Engineer: The target is a 23S rRNA (guanosine2251-2'-O)-methyltransferase from Bacteroidota: MNKKEANMNQNPLQRKHNPLIHQKKGDTRFYPPQPSQKDMIFGIRAVLEAIEAGKDIDKILIRKELQGELANELFTALSGKNIPIQRVPIEKLNHLTQKNHQGVIAFTASIEYQHINDIIPTLYEQGKNPFIVVLDGITDVRNFGAIVRTCECAGVHAIVVPTRGSAAANGDAVKTSAGALHHLPICRENQLTDIIQYLKNSGLRIIGATEKAHKSYNQVDYNDPVVFVMGAEDTGISAEIAKMCDETVAIPILGNIGSLNVSVAAGILLYEAVRQRQPVMRQ

The starting design is a minibinder of 94 residues: DDDDDDFDDDFDDDDDDDDDLDTLARRFLRFLKRNFSPETVIEIIEALEKSKDNAKELMDLLQFVQQQGSGAVARRFVRFLIKLIQLLRERREQ

Predicted structure:
């Protein structure tokens, strides 16, 4: 379900002169709502008020050459904050919105991103058997949310996504995950190849999910610390990452359609691992 | 010798051997001696002592073992290590 009404008023600092207020959902003509605008705050004063209110901010885009008293106040408020700031040409801001942004756009975050280097040592210290998912190129918010929900249900300990080429962890993702995004650590990492190597060095076995694999998903042992790597539906796992996998596995496809929806594939793979890792007679 | 002459325990079900810490430690040491040189076993044991309350040393140890052994040996090492940590945590919680 892709509803935006629940989150439309999450920007309490919106001013009357900021026309972020949307028409009601579903003017019966099925026009898609403007995506991501409910996750943006426009204008220097609105961004300042969001920072002062403690709103979680994913990043801030600031016009190059932005200056003046109010801009200086913004820079002071950002001092010591761990918020990514990008200085961009005004054309980039204008491309993102037609609303009056005054040279500043902030993207709100629905979650706090973590780092896998902090998660793995903690799991071992707790005596847990790491169960990790890496997403390579999942950009559809609905697929991402569904995968997050499935991972949370399956007891996955963390999901790793790349900084670029991943779905936003925004209000729509929270809705499609049924809130699981607030419970499951999401790690954002710059280079997935470095992270895969770190996970291998940390004792985890890397399992790549690809229809090109010769081995069926249920023919591999998942009782060791494990990472499942899932790729985009059209391109799959990048060739570089596929070479780093310890095993590749496929879900048998018996019909004319060549692949499953990626969130369905994730469910099948993850719950085979759950079946094996649960206390049963053969463990 | 150690009095627990159980040469084929390493190849059977590792989960059967989690009843107490002393038994696990003996099996773990025997596994190490079978799969690594005496010098490497000493390095692993020293690293295990350093890693008791230090997550960084634990991760360094895992990286070291991954580089020294075959994939199967490294997987067995991690299985022993997880069981060891679980038993140590159970003792602390008492």
């Amino acid at each position: 379900m892709n509803k935006k009404e629940a989150n439309m008023n999450q920007n309490p600092l919106q001013r009357k002169h900021n026309p972020l207020i949307h028409q009601k959902k579903g003017d019966t003509r099925f026009y898609p709502p403007q995506p991501s605008q409910k996750d943006m705050i426009f204008g220097i004063r609105a961004v300042l008020e969001a920072i002062e209110a403690g709103k979680d901010i994913d990043k801030i885009l600031i016009r190059k050459e932005l200056q003046g008293e109010l801009a200086n106040e913004l820079f002071t408020a950002l001092s010591g904050k761990n918020i990514p700031i990008q200085r961009v040409p005004i054309e980039k801001l204008n491309h993102l919105t037609q609303k009056n942004h005054q040279g500043v756009i902030a993207f709100t975050a629905s979650i706090e991103y973590q780092h896998i280097n902090d998660i793995i040592p903690t799991l071992y210290e707790q005596g847990k058997n790491p169960f990790i998912v890496v997403l390579d190129g999942i950009t559809d918010v609905r697929n991402f949310g569904a995968i997050v929900r499935t991972c949370e249900c399956a007891g996955v300990h963390a999901i790793v996504v790349p900084t670029r080429g991943s779905a936003a962890a925004n209000g729509d993702a929270v809705k499609t995950s049924a809130g699981a995004l607030h419970h499951l650590p999401i790690c954002r990492e710059n280079q997935l190849t470095d992270i895969i190597q770190y996970l291998k060095n940390s004792g985890l076995r890397i399992i790549g999910a690809t229809e090109k694999a010769h081995k069926s998903y249920n023919q591999v042992d998942y009782n060791d610390p494990v990472v499942f790597v899932m790729g985009a539906e059209d391109t799959g796992i990048s060739a570089e990452i596929a070479k780093m996998c310890d095993e590749t596995v496929a879900i048998p496809i018996l019909g004319n359609i060549g692949s499953l929806n990626v969130s369905v594939a994730a469910g099948i793979l993850l719950y085979e691992a759950v079946r094996q890792r649960q206390p049963v007679m053969r463990q | 010798d150690d009095d627990d002459d159980d040469f084929d325990d390493d190849f059977d079900d590792d989960d059967d051997d989690d009843d107490d810490l002393d038994t696990l430690a003996r099996r773990f040491l025997r596994f190490l001696k079978r799969n690594f040189s005496p010098e490497t076993v000493i390095e692993i044991i020293e690293a295990l002592e350093k890693s008791k309350d230090n997550a960084k040393e634990l991760m360094d140890l895992l990286q070291f073992v991954q580089q020294q052994g075959s994939g199967a040996v490294a997987r067995r090492f991690v299985r022993f290590l997880i069981k060891l940590i679980q038993l140590l945590r159970e003792r602390r919680e008492q």

Where does it sit on the target?

Analyst: The structures and binding changes here are all computational predictions, not observations. Residues numbered up to 94 are the binder's in this discussion, and higher numbers are the target's. The site includes a helix carrying P121, Y124 and E125, the following loop from G127, the stretch from Y198 to R205, and a loop carrying D224 and P225.

Binder helix 4 lays A55, M59, L62, Q63 and Q66 across the surface between E125 and N201. Helix 5 puts V78 and I82 against Y124, and I85 and Q86 against G127, while R75 and R79 form salt bridges with D224.

Engineer: Take that design as the parent sequence. Do D13->P, A55->I, R75->N and R89->K together strengthen or weaken the complex?

Analyst: They are predicted to weaken it. N75 gains a hydrogen bond to the G203 backbone but gives up the salt bridge with D224. K89 still touches Q126, without arginine's hydrogen bonds to the E125 and Q126 backbones. I55 reaches P121 but loses its backbone hydrogen bond to E125, and position 13 has no stable contact either way. The lost polar bonds may be the cost, but no single mutation can be blamed.

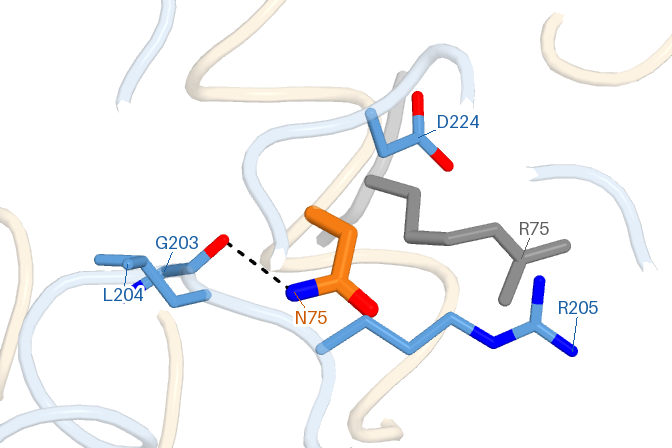
R75->N beside target G203, L204, R205 and D224, with the old side chain gray, the new one orange and target residues blue. In every panel, a dashed line is a polar contact in that particular model; a bond that most other predictions lack is treated as absent in the text.

Engineer: What's the binding outcome of Q86->F, in helix 5?

Analyst: A large predicted reduction. Glutamine rests on G127 and hydrogen bonds to its backbone, whereas phenylalanine hardly reaches it. R89 also loses its bond to the E125 backbone. A rigid ring probably fits this loop poorly.

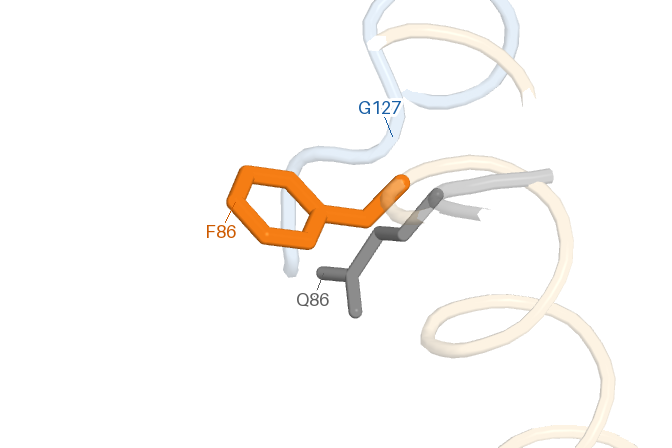
Q86->F beside target G127.

Engineer: Is binding lower or higher after D15->H?

Analyst: Neither; it is modelled as essentially the same. Position 15, in helix 1, makes no lasting target contact with either side chain. The parent sequence stays.

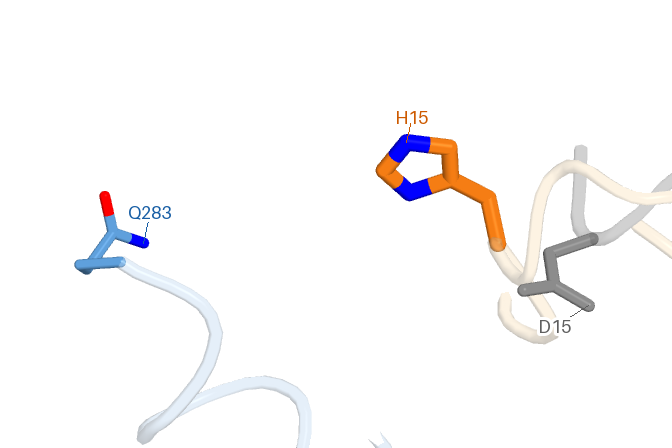
D15->H with target Q283.

Engineer: Does L62->M reduce how well the binder holds on?

Analyst: Yes, the predicted hold is reduced. Leucine lies against both Y124 and S202, while methionine keeps only Y124. A55 picks up P121, but the longer, more flexible chain seems less suited to this space.

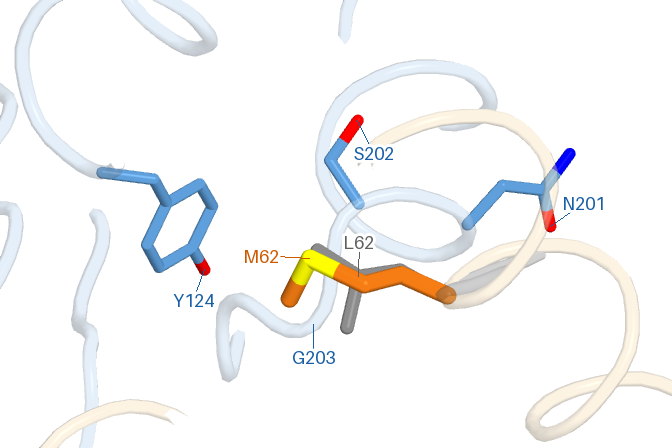
L62->M among target Y124, N201, S202 and G203.

Engineer: Give me a call on L62->V: keep, cut, or indifferent?

Analyst: Keep; predicted binding improves, and this variant becomes the parent sequence. Valine retains both Y124 and S202. Elsewhere, A55 meets P121, L58 meets E125, and R79 settles against D224. The smaller branched side chain may let the helices seat better, even though A55 loses its hydrogen bond to E125 and R89 loses those to E125 and Q126.

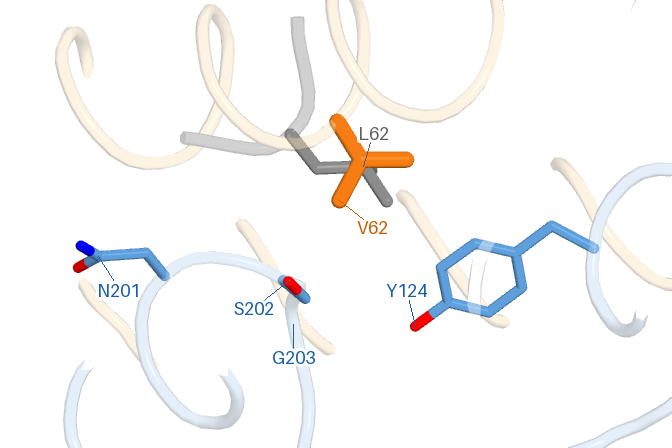
L62->V among target Y124, N201, S202 and G203.

Engineer: Is the combination of E57->A, L58->V, Q66->N and V78->L an upgrade?

Analyst: No, more of a sidegrade in the predictions, so it is not carried forward. V58 adds Y124 to its E125 contact. N66 trades contact with N201 for a hydrogen bond to the K200 backbone, and L78 keeps Y124 while exchanging P225 for G203. Position 57 stays off the interface. R79 gains a salt bridge with D221 but stops resting on D224, and D53 comes near the similarly charged E125. Gains and losses may cancel.

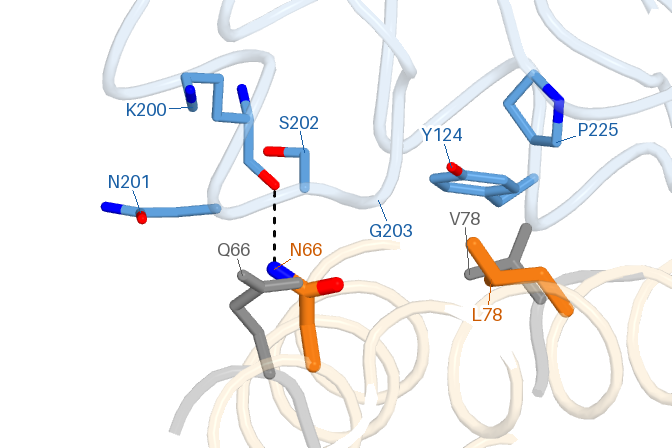
V78->L and Q66->N with target Y124, K200, N201, G203 and P225.

Engineer: Does V78->N strengthen or weaken the complex?

Analyst: It weakens the modelled complex. Valine touches Y124 and P225; asparagine keeps P225 and hydrogen bonds to the G203 backbone, but leaves Y124. I82 also shifts from G127 and K128 to P225. The new bond apparently does not repay the loss of a nonpolar group against the tyrosine ring.

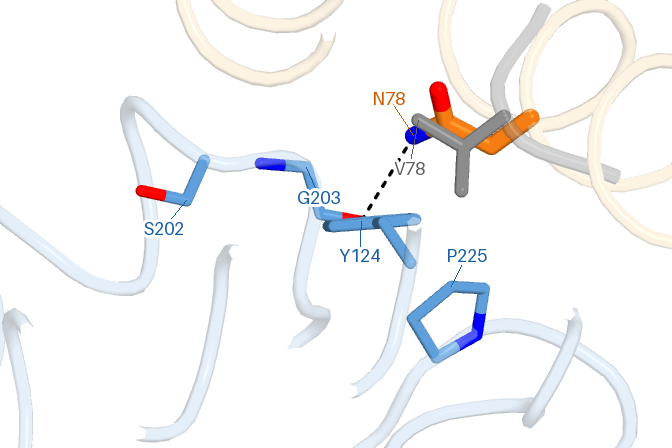
V78->N among target Y124, S202, G203 and P225.

Engineer: What's the binding outcome of M59->L, in helix 4?

Analyst: A predicted improvement, so L59 joins V62 in the parent sequence. Leucine keeps methionine's contacts with P121, Y124 and S202, and touches Y198 in place of I120. Its branched, less flexible side chain may fit better between the two tyrosines.

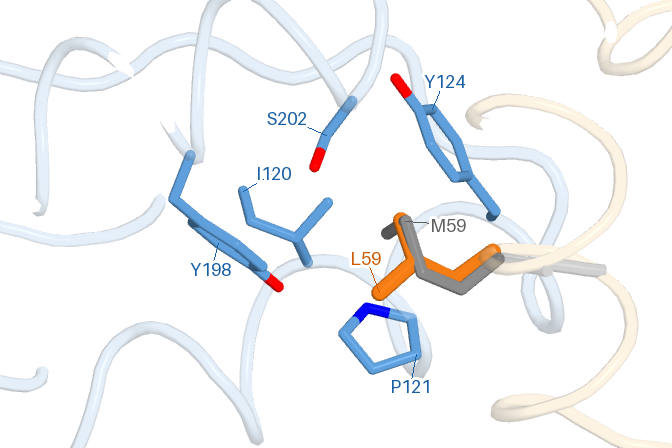
M59->L among target I120, P121, Y124, Y198 and S202.

Engineer: Is binding lower or higher after K56->F, V62->N, R75->D and I85->Y?

Analyst: Far lower, by prediction. This variant cannot be placed reliably on the target, so its contacts are unknown. In the parent sequence, K56 grazes P121, V62 lies against Y124 and S202, R75 pairs with D224, and I85 covers G127. Aspartate could repel D224, and asparagine puts a polar group at a nonpolar contact, but the effects cannot be separated.

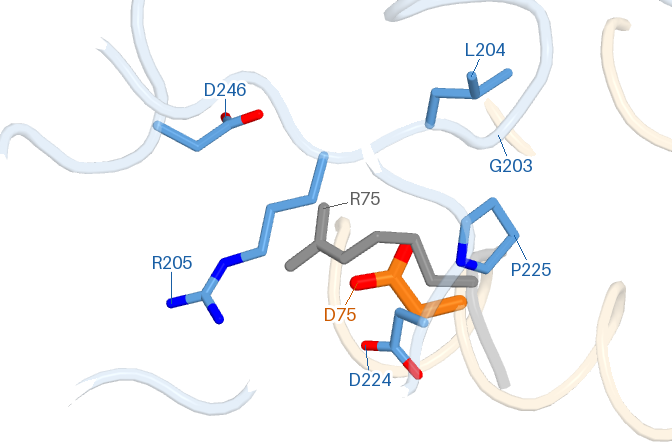
R75->D, with the variant laid onto the parent sequence's pose, near target G203, R205, D224 and D246.

Engineer: Does K56->Q loosen the binder's hold?

Analyst: No, the expected hold is about the same, and K56 stays. Both side chains only brush P121 from helix 4, so there seems little to gain or lose.

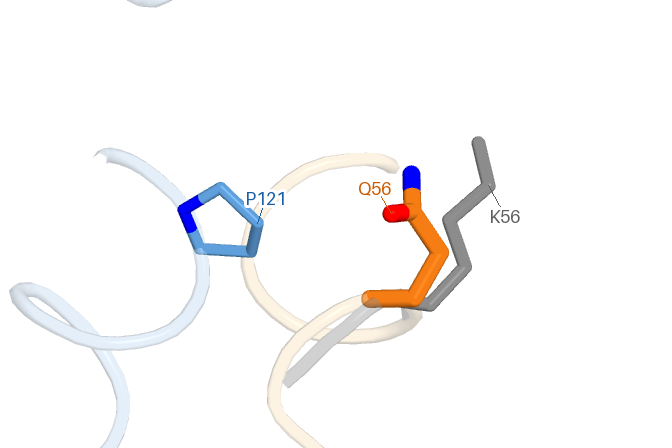
K56->Q beside target P121.

Engineer: Keep, cut, or indifferent on L58->A, also in helix 4?

Analyst: Cut; computed binding worsens sharply. In the current parent sequence, leucine rests on Y124 and E125. Alanine only skims Y124, and its methyl group is probably too short to cover the ring.

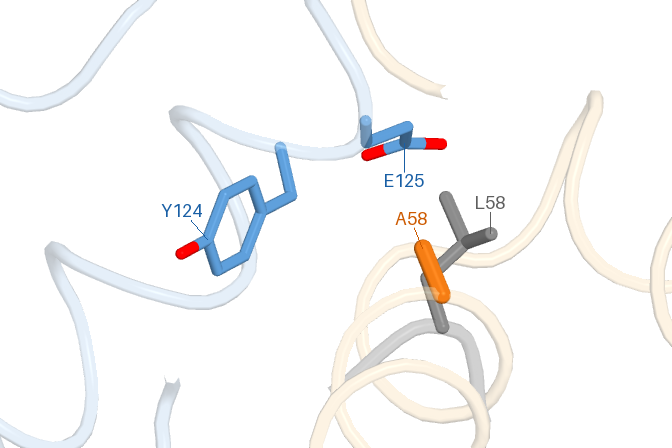
L58->A beside target Y124 and E125.

Engineer: Is L58->F an upgrade?

Analyst: No, a large predicted downgrade. Phenylalanine keeps E125 but loses Y124. Hydrophobic bulk alone seems insufficient, perhaps because a flat ring cannot fit where the branched leucine does.

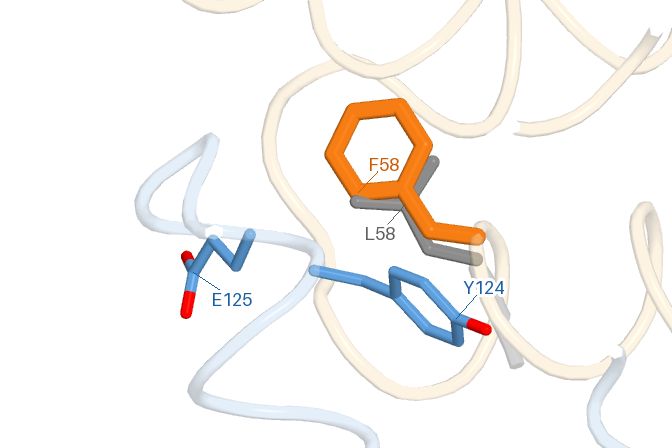
L58->F beside target Y124 and E125.

Engineer: Does L58->K strengthen or weaken the complex?

Analyst: It is predicted to weaken it greatly. Lysine could in principle pair with E125, but it makes no stable target contact. V62 also loses Y124, although Q63 gains contact with N201 and R75 with G203. Alanine, phenylalanine and lysine all give up close contact with Y124, whereas valine made that contact in the earlier neutral combination. That suggests position 58 needs a branched aliphatic side chain on the ring.

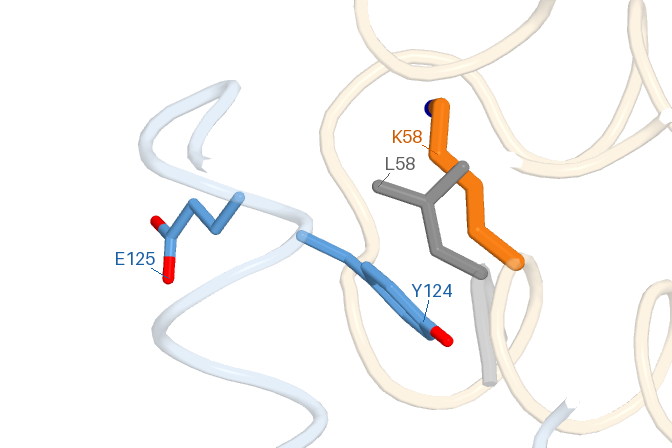
L58->K beside target Y124 and E125.

Engineer: What's the binding outcome of Q63->G?

Analyst: A large reduction in modelled binding. Q63 hydrogen bonds to S202 in the parent sequence, while glycine has only a glancing contact with N201. Its neighbours change too: L58 loses E125, V62 loses Y124, and L59 exchanges Y198 for I120. Besides removing the bond, glycine may destabilize helix 4.

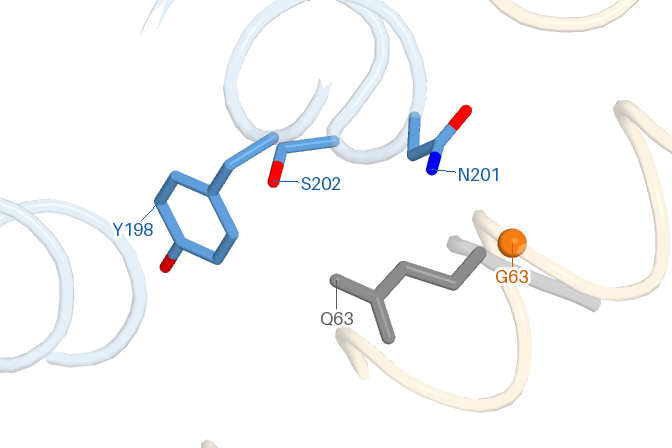
Q63->G near target Y198, N201 and S202.

Engineer: Is binding lower or higher after Q86->M?

Analyst: Neither; the prediction is essentially unchanged, so Q86 stays. Methionine lies against G127 without the hydrogen bond. This suggests that phenylalanine's problem was its shape and lost packing more than the missing bond, though it was tried in an earlier parent sequence.

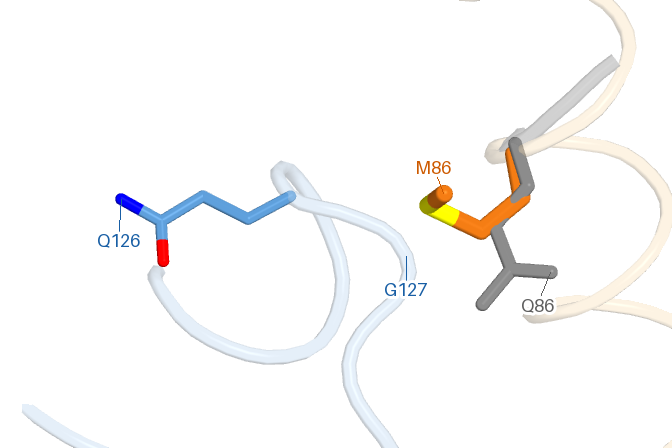
Q86->M beside target Q126 and G127.

Engineer: Do D3->S, D53->G, Q66->N and L88->V together reduce the hold?

Analyst: No, the predicted hold becomes firmer, and all four enter the parent sequence. Their own contacts explain little. Position 3, in a loop, and position 88, in helix 5, stay off the interface. Loop position 53 still grazes E125, and N66 touches N201 as glutamine did.

Elsewhere, A55 regains its backbone hydrogen bond to E125, R75 meets G203, and L58 loses E125 while keeping Y124. Removing a negative charge near E125 may help, but no variant isolates that mutation.

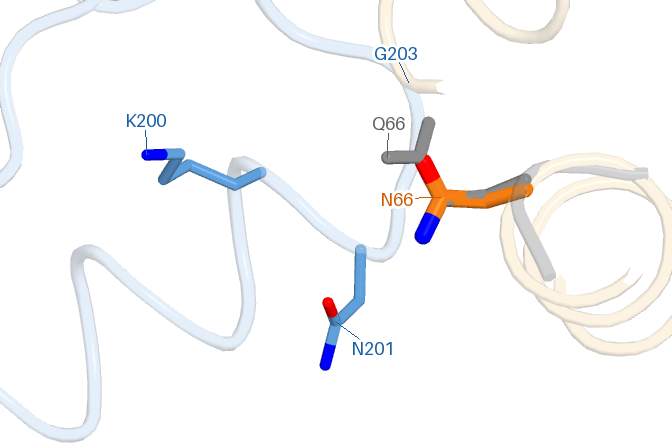
Q66->N near target K200, N201 and G203.

Engineer: Give me a call on L24->H: keep, cut, or indifferent?

Analyst: Indifferent; computed binding is flat, and L24 stays. Neither side chain at this helix 2 position has a persistent contact with the target.

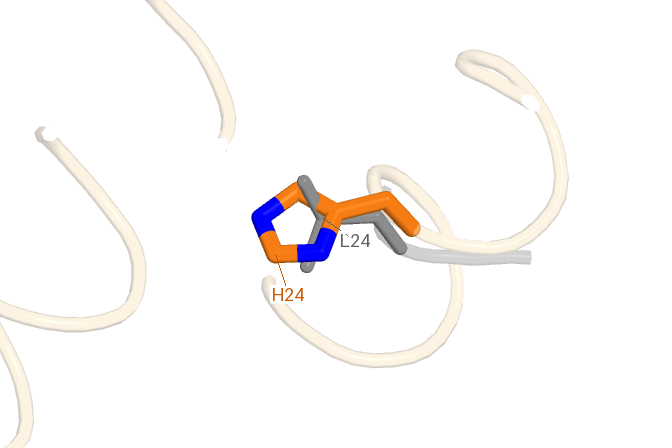
L24->H, with no target residue close enough to be drawn.

Engineer: Which design comes out best overall?

Analyst: The one carrying D3->S, D53->G, M59->L, L62->V, Q66->N and L88->V: DDSDDDFDDDFDDDDDDDDDLDTLARRFLRFLKRNFSPETVIEIIEALEKSKGNAKELLDLVQFVNQQGSGAVARRFVRFLIKLIQLVRERREQ

It is predicted to bind far better than the starting design, and its interface is modelled with confidence.

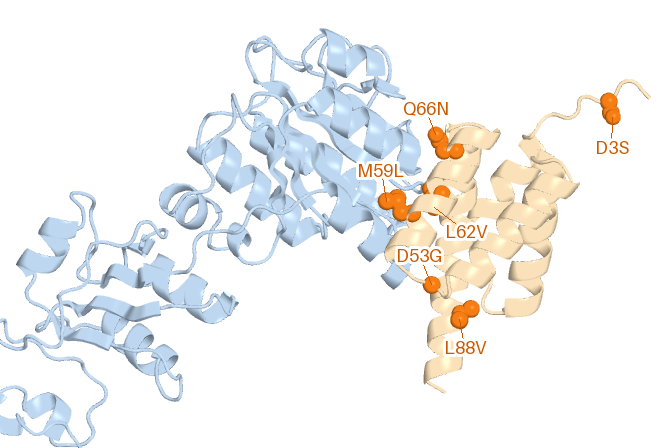
The whole final complex, with the target pale blue, the binder pale orange and side chains that differ from the start as orange spheres.

Engineer: What does this target want from a binder?

Analyst: The predictions favor branched aliphatic side chains around target Y124, supplied by binder L58, L59, V62, V78 and I82. Shape matters within that group: leucine does better than methionine at 59, and valine better than leucine or methionine at 62.

Around that core, the favored design has Q63 hydrogen bonding to S202, the A55 backbone bonding to E125, and R75 and R79 pairing with D224, although no variant tests A55 or either arginine alone. I85 and Q86 cover G127, and a flexible, unbranched glutamine or methionine suits position 86.

The predictions argue against alanine, phenylalanine or lysine at 58, glycine at 63, asparagine at 78 and phenylalanine at 86. Replacing R75 is also suspect, on evidence from combinations only. Single mutations at the fringe or away from the site, at 15, 24 and 56, leave predicted binding about where it is.